Scientist: A cysteine leading into a glycine-rich loop marks this site on our target, the galactitol-specific IIB component of a phosphotransferase system from Gammaproteobacteria.

The target sequence is: MKIMAVCGHGIGSSFMMEMNIKKALAKIGVDAEVGHTDLASVTPTDADVFVMAKDIAGSCTIDPDKIIVVKNIISVGEFEEKLTAYFNRA

The starting 79-residue minibinder is: SPKRAEVLIARGKKTLRKLGFKVPKDEVKVIKGPEFGEEPSEETIKRIKKDPKLLKQFLNELKYFEENPDSIEEFFKNN

This is the structural model for those sequences.
């Protein structure tokens, strides 16, 4: 499984999201490959799951069922909550 | 070496200049490192120019970095 952090502007926030995703996955016990990219470079086949801010999600064509939306990119607790909810879906 | 928040702010101001904003030259200082990723592509710049939601998010993130440098530094200390 691969999870991709998506950033719309490339100033480093996708890298920070990637770090938070890795930390959250370790806490919830899920094994996945994690990467980061920007909105211009991302394609639907780059990953199984995409993590991004709300305004970026509204500007991309990736299947909404594969998108996890976060509000605070520096809050590992938010990433834990959102990833747990995603992986608890059927 | 400069703090990580200063690097992120400097990259954001460089991106502001690429978006057509006037940014004083002395407020832009670029420091590269593998843990901060790459600068935005020209295609990313074009998309931000065309999409007010992307521009809004960019401006909000840059403002957050400028207003919360200690929170950014704490993030990198814990990771």
């Amino acid at each position: 499984m691969k999870i991709m952090a998506v950033c719309g502007h490339g100033i480093g926030s996708s890298f920070m999201m990637e770090m938070n995703i890795k930390k959250a996955l370790a806490k919830i016990g899920v094994d996945a490959e994690v990467g980061h990219t920007d909105l211009a470079s991302v394609t639907p086949t780059d990953a199984d799951v995409f993590v991004m801010a709300k305004d970026i999600a509204g500007s991309c064509t990736i299947d909404p069922d594969k998108i996890i939306v976060v509000k605070n990119i520096i809050s590992v607790g938010e990433f834990e909550e959102k990833l747990t909810a995603y992986f608890n879906r059927a | 070496s400069p703090k990580r928040a200063e690097v992120l702010i400097a990259r954001g101001k460089k991106t502001l200049r690429k978006l057509g904003f006037k940014v004083p030259k002395d407020e832009v200082k670029v420091i590269k490192g593998p843990e901060f990723g790459e600068e935005p592509s020209e295609e990313t710049i074009k998309r931000i120019k065309k999409d007010p939601k992307l521009l809004k998010q960019f401006l909000n993130e840059l403002k957050y970095f400028e207003e919360n440098p200690d929170s950014i530094e704490e993030f990198f200390k814990n990771n």

Colleague: Every structure and binding verdict here comes from computation rather than experiment.

Scientist: The first design makes Q57I and F75W in the binder's third helix. The start has no reliable pose to show their old contacts. Is affinity gained or lost?

Colleague: Gained, by prediction, so this becomes the current lead. I57 rests against target I56, while W75 covers target M16, M19, N20 and I74 and hydrogen-bonds to N20. Both plausibly bury hydrophobic surface, though their contributions can't be separated.

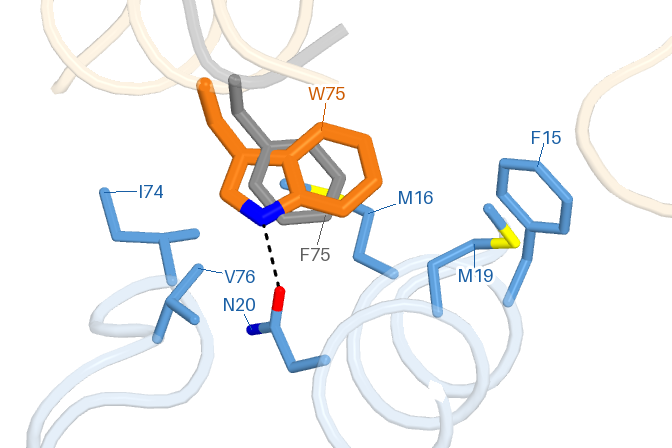
F75W near target M16, M19, N20 and I74, with the old side chain gray, the new orange and target residues blue. In every panel, a dashed line is a polar contact in that particular model; the text follows the consensus of the predictions, so the two can differ.

Scientist: Should K13R, F65H, P69K and N79Q be avoided? F65 touches target I11, S13 and M16, N79 hydrogen-bonds to target K23, and the others make no lasting contact.

Colleague: No, predicted binding improves, and all four stay. H65 and Q79 keep those partners, and binder N60 gains a hydrogen bond to target D55. No single edit can claim the credit.

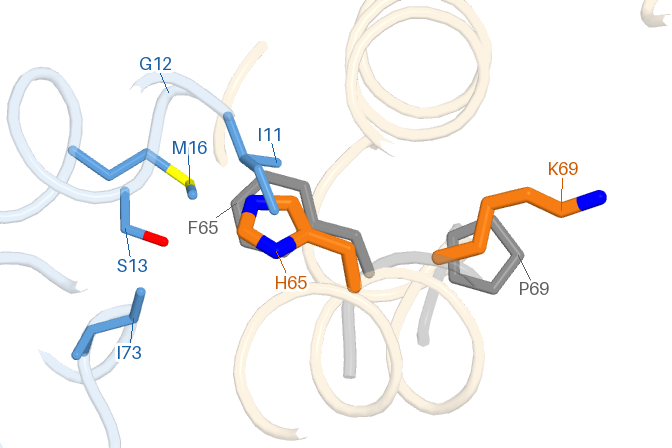
F65H and P69K, with target I11, S13 and M16.

Scientist: Would N60H with F76V help or hurt? N60 has that bond to target D55, and F76 lies against target F15.

Colleague: Hurt badly, in the model, leaving no dependable pose. Losing the amide, the aromatic contact or both could be responsible.

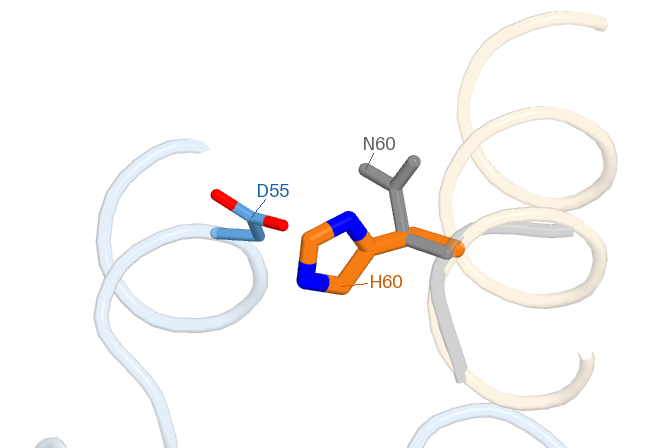
N60H beside target D55.

Scientist: L8, in the first helix, touches target I11. Is binding preserved, improved or reduced after L8M?

Colleague: Predicted binding is preserved, and the current lead stands. Methionine also reaches target G12 and M16, but binder E61 loses contacts with target H9 and S13, perhaps cancelling the benefit.

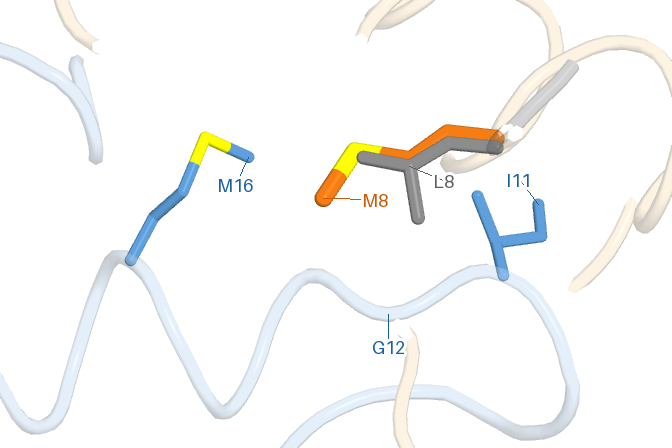
L8M with target I11, G12 and M16.

Scientist: How do T44V, I57R, E61A and Q79T alter recognition? On the target, T44 touches H9, I57 touches D55 and I56, E61 hydrogen-bonds to S13 and the G8 and H9 backbone, and Q79 bonds to K23.

Colleague: Modelled recognition worsens sharply, with no convincing pose. Alanine can't supply E61's hydrogen bonds, making it a suspect, but any of these edits could contribute.

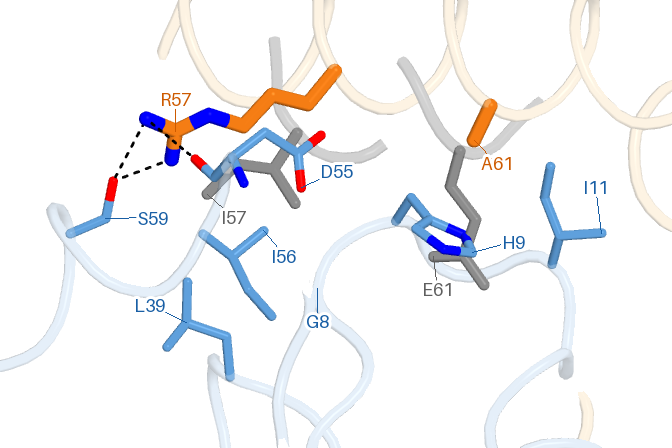
I57R and E61A, with target G8, H9, D55 and I56.

Scientist: I72, in the third helix, sits on target M16. Is I72L worse than the current lead?

Colleague: Yes, it's predicted to be worse. Leucine still meets M16, but contacts with target H9, I11 and D55 slip elsewhere. Its different branching may shift how the helix sits.

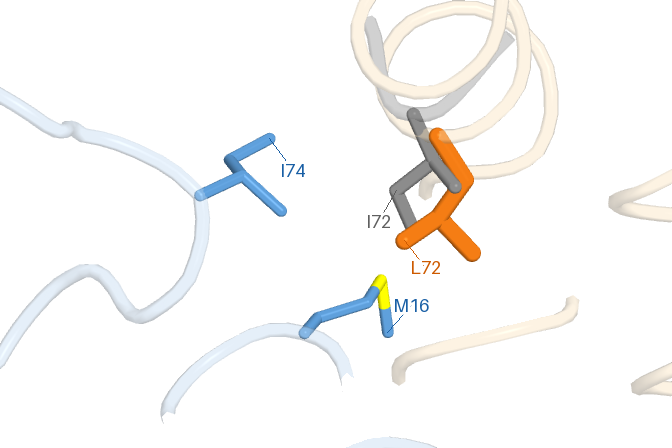
I72L near target M16 and I74.

Scientist: Do F58H and W75Y gain or lose affinity? F58 touches target H9 and I11, and W75 now spans the patch from target F15 to I74.

Colleague: They lose predicted affinity. H58 keeps its partners and Y75 still bonds to target N20, but positions 75 and 76 both let go of target F15. The smaller tyrosine may cover that patch less well.

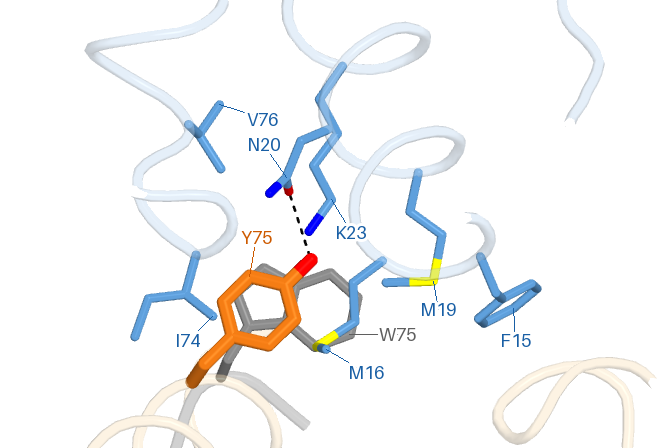
W75Y with target F15, M16, M19 and N20.

Scientist: Should we avoid L8E with E38P? L8 contacts target I11, while loop residue E38 only grazes target G10.

Colleague: Yes, computed binding drops. P38 remains marginal, E8 trades target I11 for G12, and binder E61 leaves target I11 and S13. A charge probably suits this hydrophobic spot poorly, though proline could also matter.

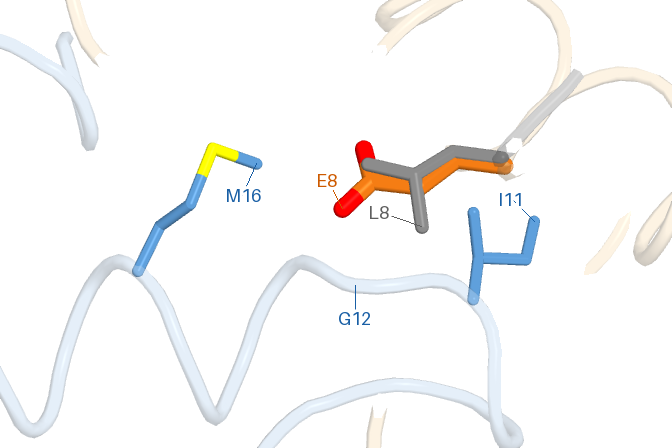
L8E near target I11, G12 and M16.

Scientist: Would pairing L8M with F58H help or hurt? Both old residues touch target I11, and F58 also meets target H9.

Colleague: It's predicted to help, and both carry forward. M8 lies on target G12 and M16, and H58 keeps its partners. Binder R11 gains a hydrogen bond to target G10's backbone, and H65 to target S13. Since L8M alone is neutral, histidine or the combination seems responsible, which casts suspicion on W75Y earlier.

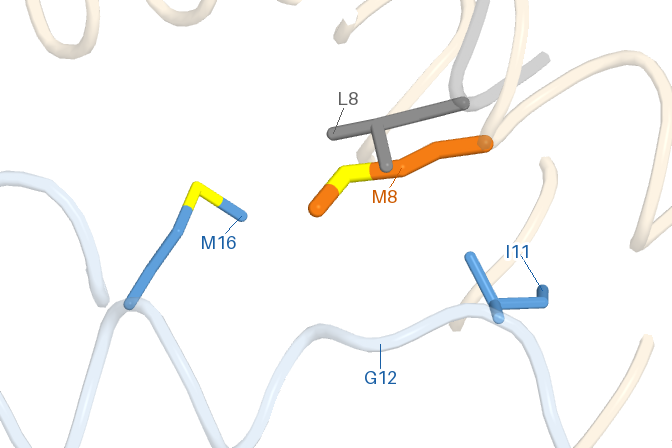
L8M beside target I11, G12 and M16.

Scientist: What happens to binding after K14R and I72V? K14 has no stable target partner, and I72 touches target M16.

Colleague: It improves in the model, giving a new current lead. R14 stays uninvolved and V72 still touches M16, so contacts don't explain it. Valine retains the beta branching that leucine lacks, but its effect isn't isolated.

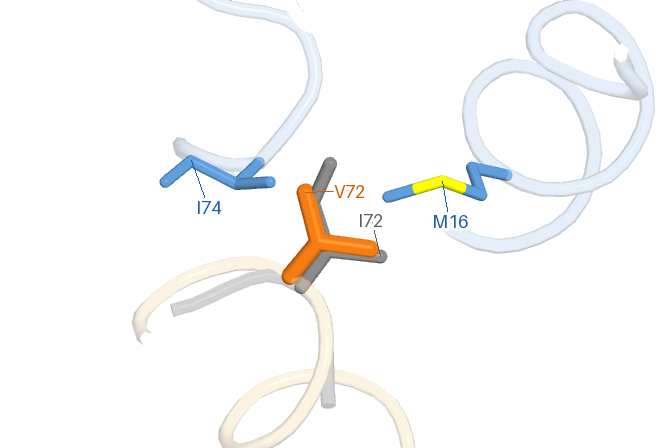
I72V with target M16 and I74.

Scientist: How do R47E and E61R change recognition? R47, in the second helix, brushes target A40, and E61 hydrogen-bonds to target G8 and S13.

Colleague: Predicted recognition is far worse. E47 makes no lasting contact, and R61 swaps those bonds for a salt bridge to target D55. Such loops often cradle phosphate, so a carboxylate probably suits this one better than arginine.

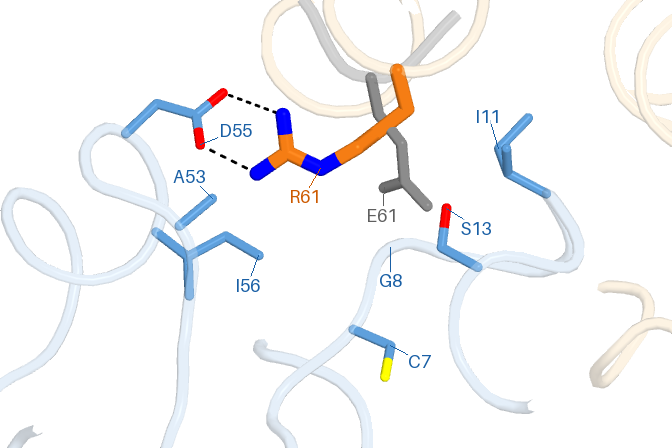
E61R among target G8, I11, S13 and D55.

Scientist: Is P40E with H65E worse than the current lead? Loop residue P40 skims target H9 and G10, while H65 touches target I11 and bonds to S13.

Colleague: Yes, much worse by prediction. Both glutamates form hydrogen bonds, but E40 approaches target D38, and binder E61 loses its bond to target S13. Repulsion and competition between carboxylates are plausible causes.

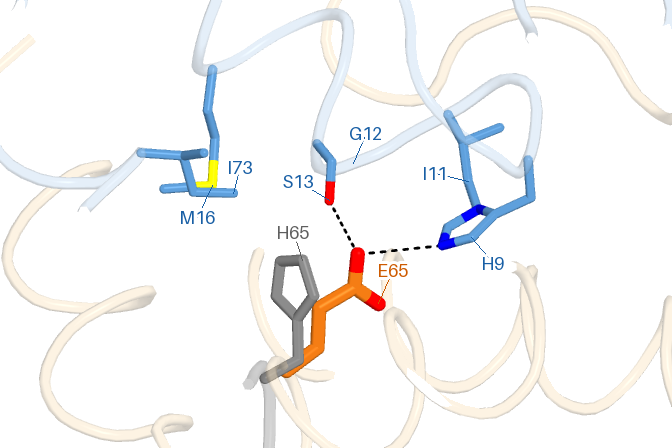
H65E near target H9, I11 and S13.

Scientist: Do I57H and L62E raise or lower affinity? I57 rests on target D55 and I56, and L62 hardly reaches target I11.

Colleague: Computed affinity falls steeply. H57 adds hydrogen bonds to target G8 and D55, while E62 stays peripheral. Perhaps those bonds can't repay burying a polar ring, or E62 disturbs the binder's own packing.

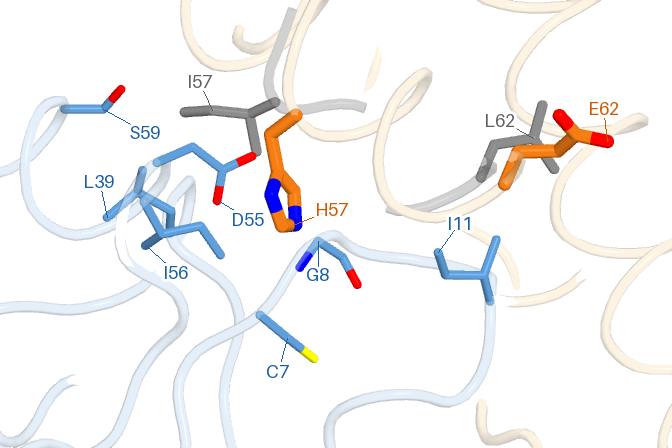
I57H and L62E, with target G8, I11, D55 and I56.

Scientist: Should P34M with V72Y be avoided? P34, in a loop, grazes target F15, and V72 touches target M16.

Colleague: Yes, predicted binding drops heavily. M34 has no steady partner. Y72 extends to target I73 and I74, but binder E61 loses its bond to target S13, suggesting the bulky ring displaces the helix.

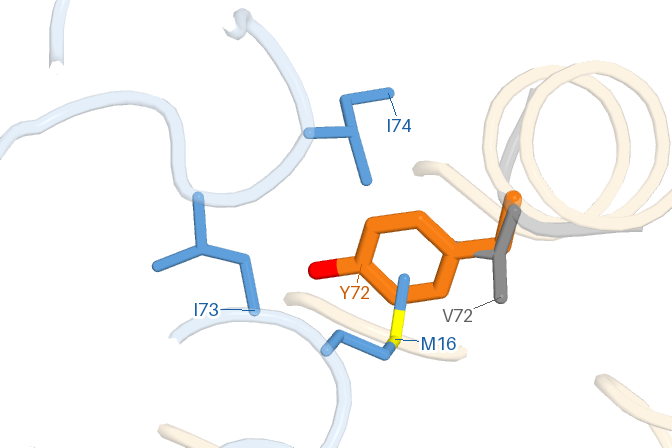
V72Y against target M16, I73 and I74.

Scientist: R4, in the first helix, has no consistent target contact. Would R4L help or hurt?

Colleague: Help, according to the model, and it joins the current lead. L4 has no steady contact either, yet binder F36 now meets target G12 and F15, and E35 makes a backbone hydrogen bond with target H36. The effect looks indirect, perhaps through repositioning that loop.

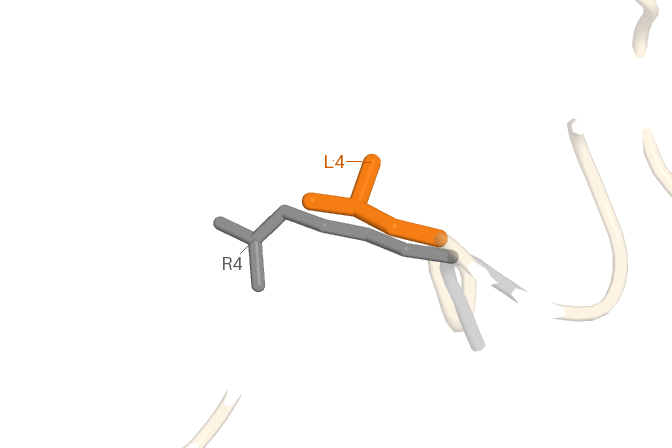
R4L, with no target residue close enough to draw.

Scientist: Is binding preserved after H58Y and W75F? H58 touches target H9 and I11, and W75 hydrogen-bonds to target N20.

Colleague: Predicted binding is greatly reduced. Y58 loses target I11, and binder I48 and L54 leave target H9. F75 keeps its packing but has no donor for N20. Either edit could be costly.

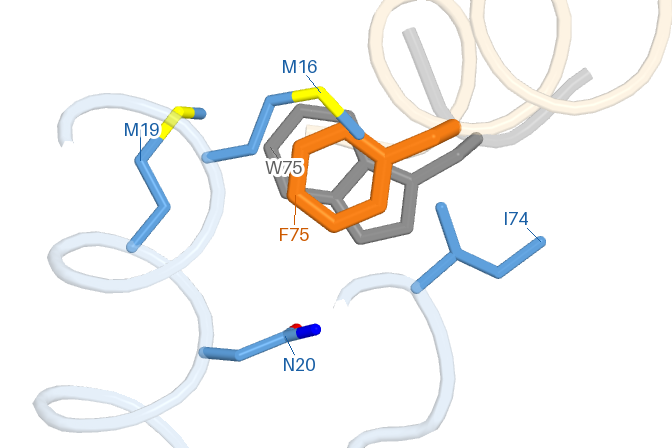
W75F with target M16, M19, N20 and I74.

Scientist: How do E35F and K56L affect recognition? E35 has that backbone bond to target H36, and K56 scarcely meets target D55.

Colleague: Modelled recognition is essentially unchanged, so neither is kept. L56 stays marginal, and F35 takes over target F15 from binder F36, apparently an even exchange.

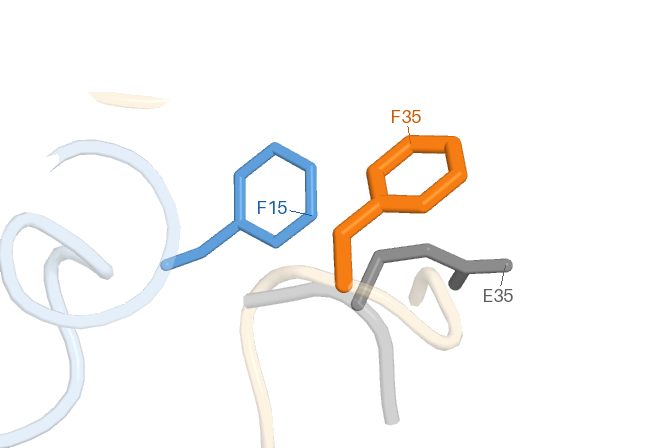
E35F beside target F15.

Scientist: Is Y64V with V72E worse? Y64 hydrogen-bonds to target N72 and the I73 backbone, and V72 sits on target M16.

Colleague: Yes, far worse in the prediction. V64 no longer holds the target, and E72 puts a charge against M16. Both look unfavorable.

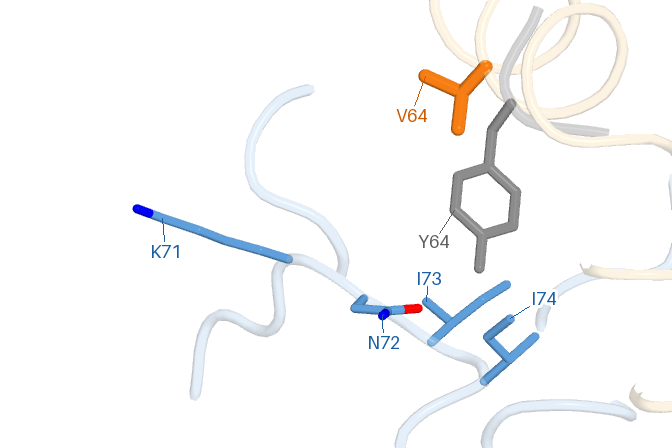
Y64V near target N72, I73 and I74.

Scientist: Which design comes out best overall?

Colleague: The one that adds R4L. Its predicted binding far exceeds the start's, with a confidently modelled interface.

Its sequence is: SPKLAEVMIARGRRTLRKLGFKVPKDEVKVIKGPEFGEEPSEETIKRIKKDPKLLKIHLNELKYHEENKDSVEEWFKNQ

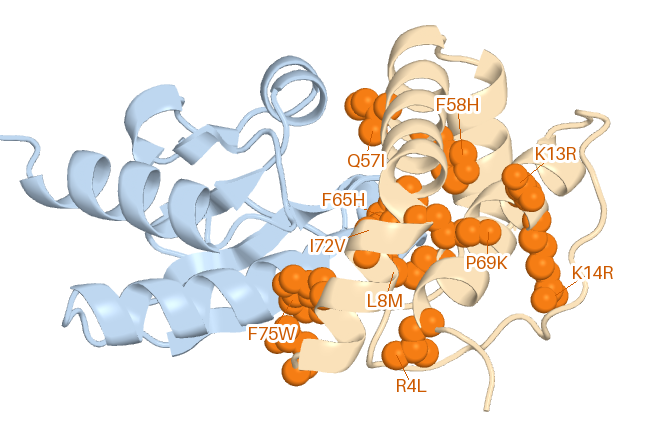
The final complex, with the target pale blue, the binder pale orange and side chains that differ from the start as orange spheres.

Scientist: So what does this target want from a binder?

Colleague: The predictions favor an interface built mainly on the third helix, though paired edits leave individual roles uncertain. At the target's glycine-rich loop, they favor glutamate at binder position 61, histidines at 58 and 65, and a hydrophobic residue at 8. On the target's hydrophobic patch around F15 and M16, they favor tryptophan at 75, phenylalanine at 76 and a compact, beta-branched residue at 72. Binder I57 supplies packing on target I56, while N60, Y64 and Q79 hydrogen-bond to target D55, N72 and K23 respectively.

They disfavor replacing E61, crowding it with more acidic residues, shrinking W75 or Y64, and putting bulk or charge at 72. Extra contacts alone don't guarantee better predicted binding.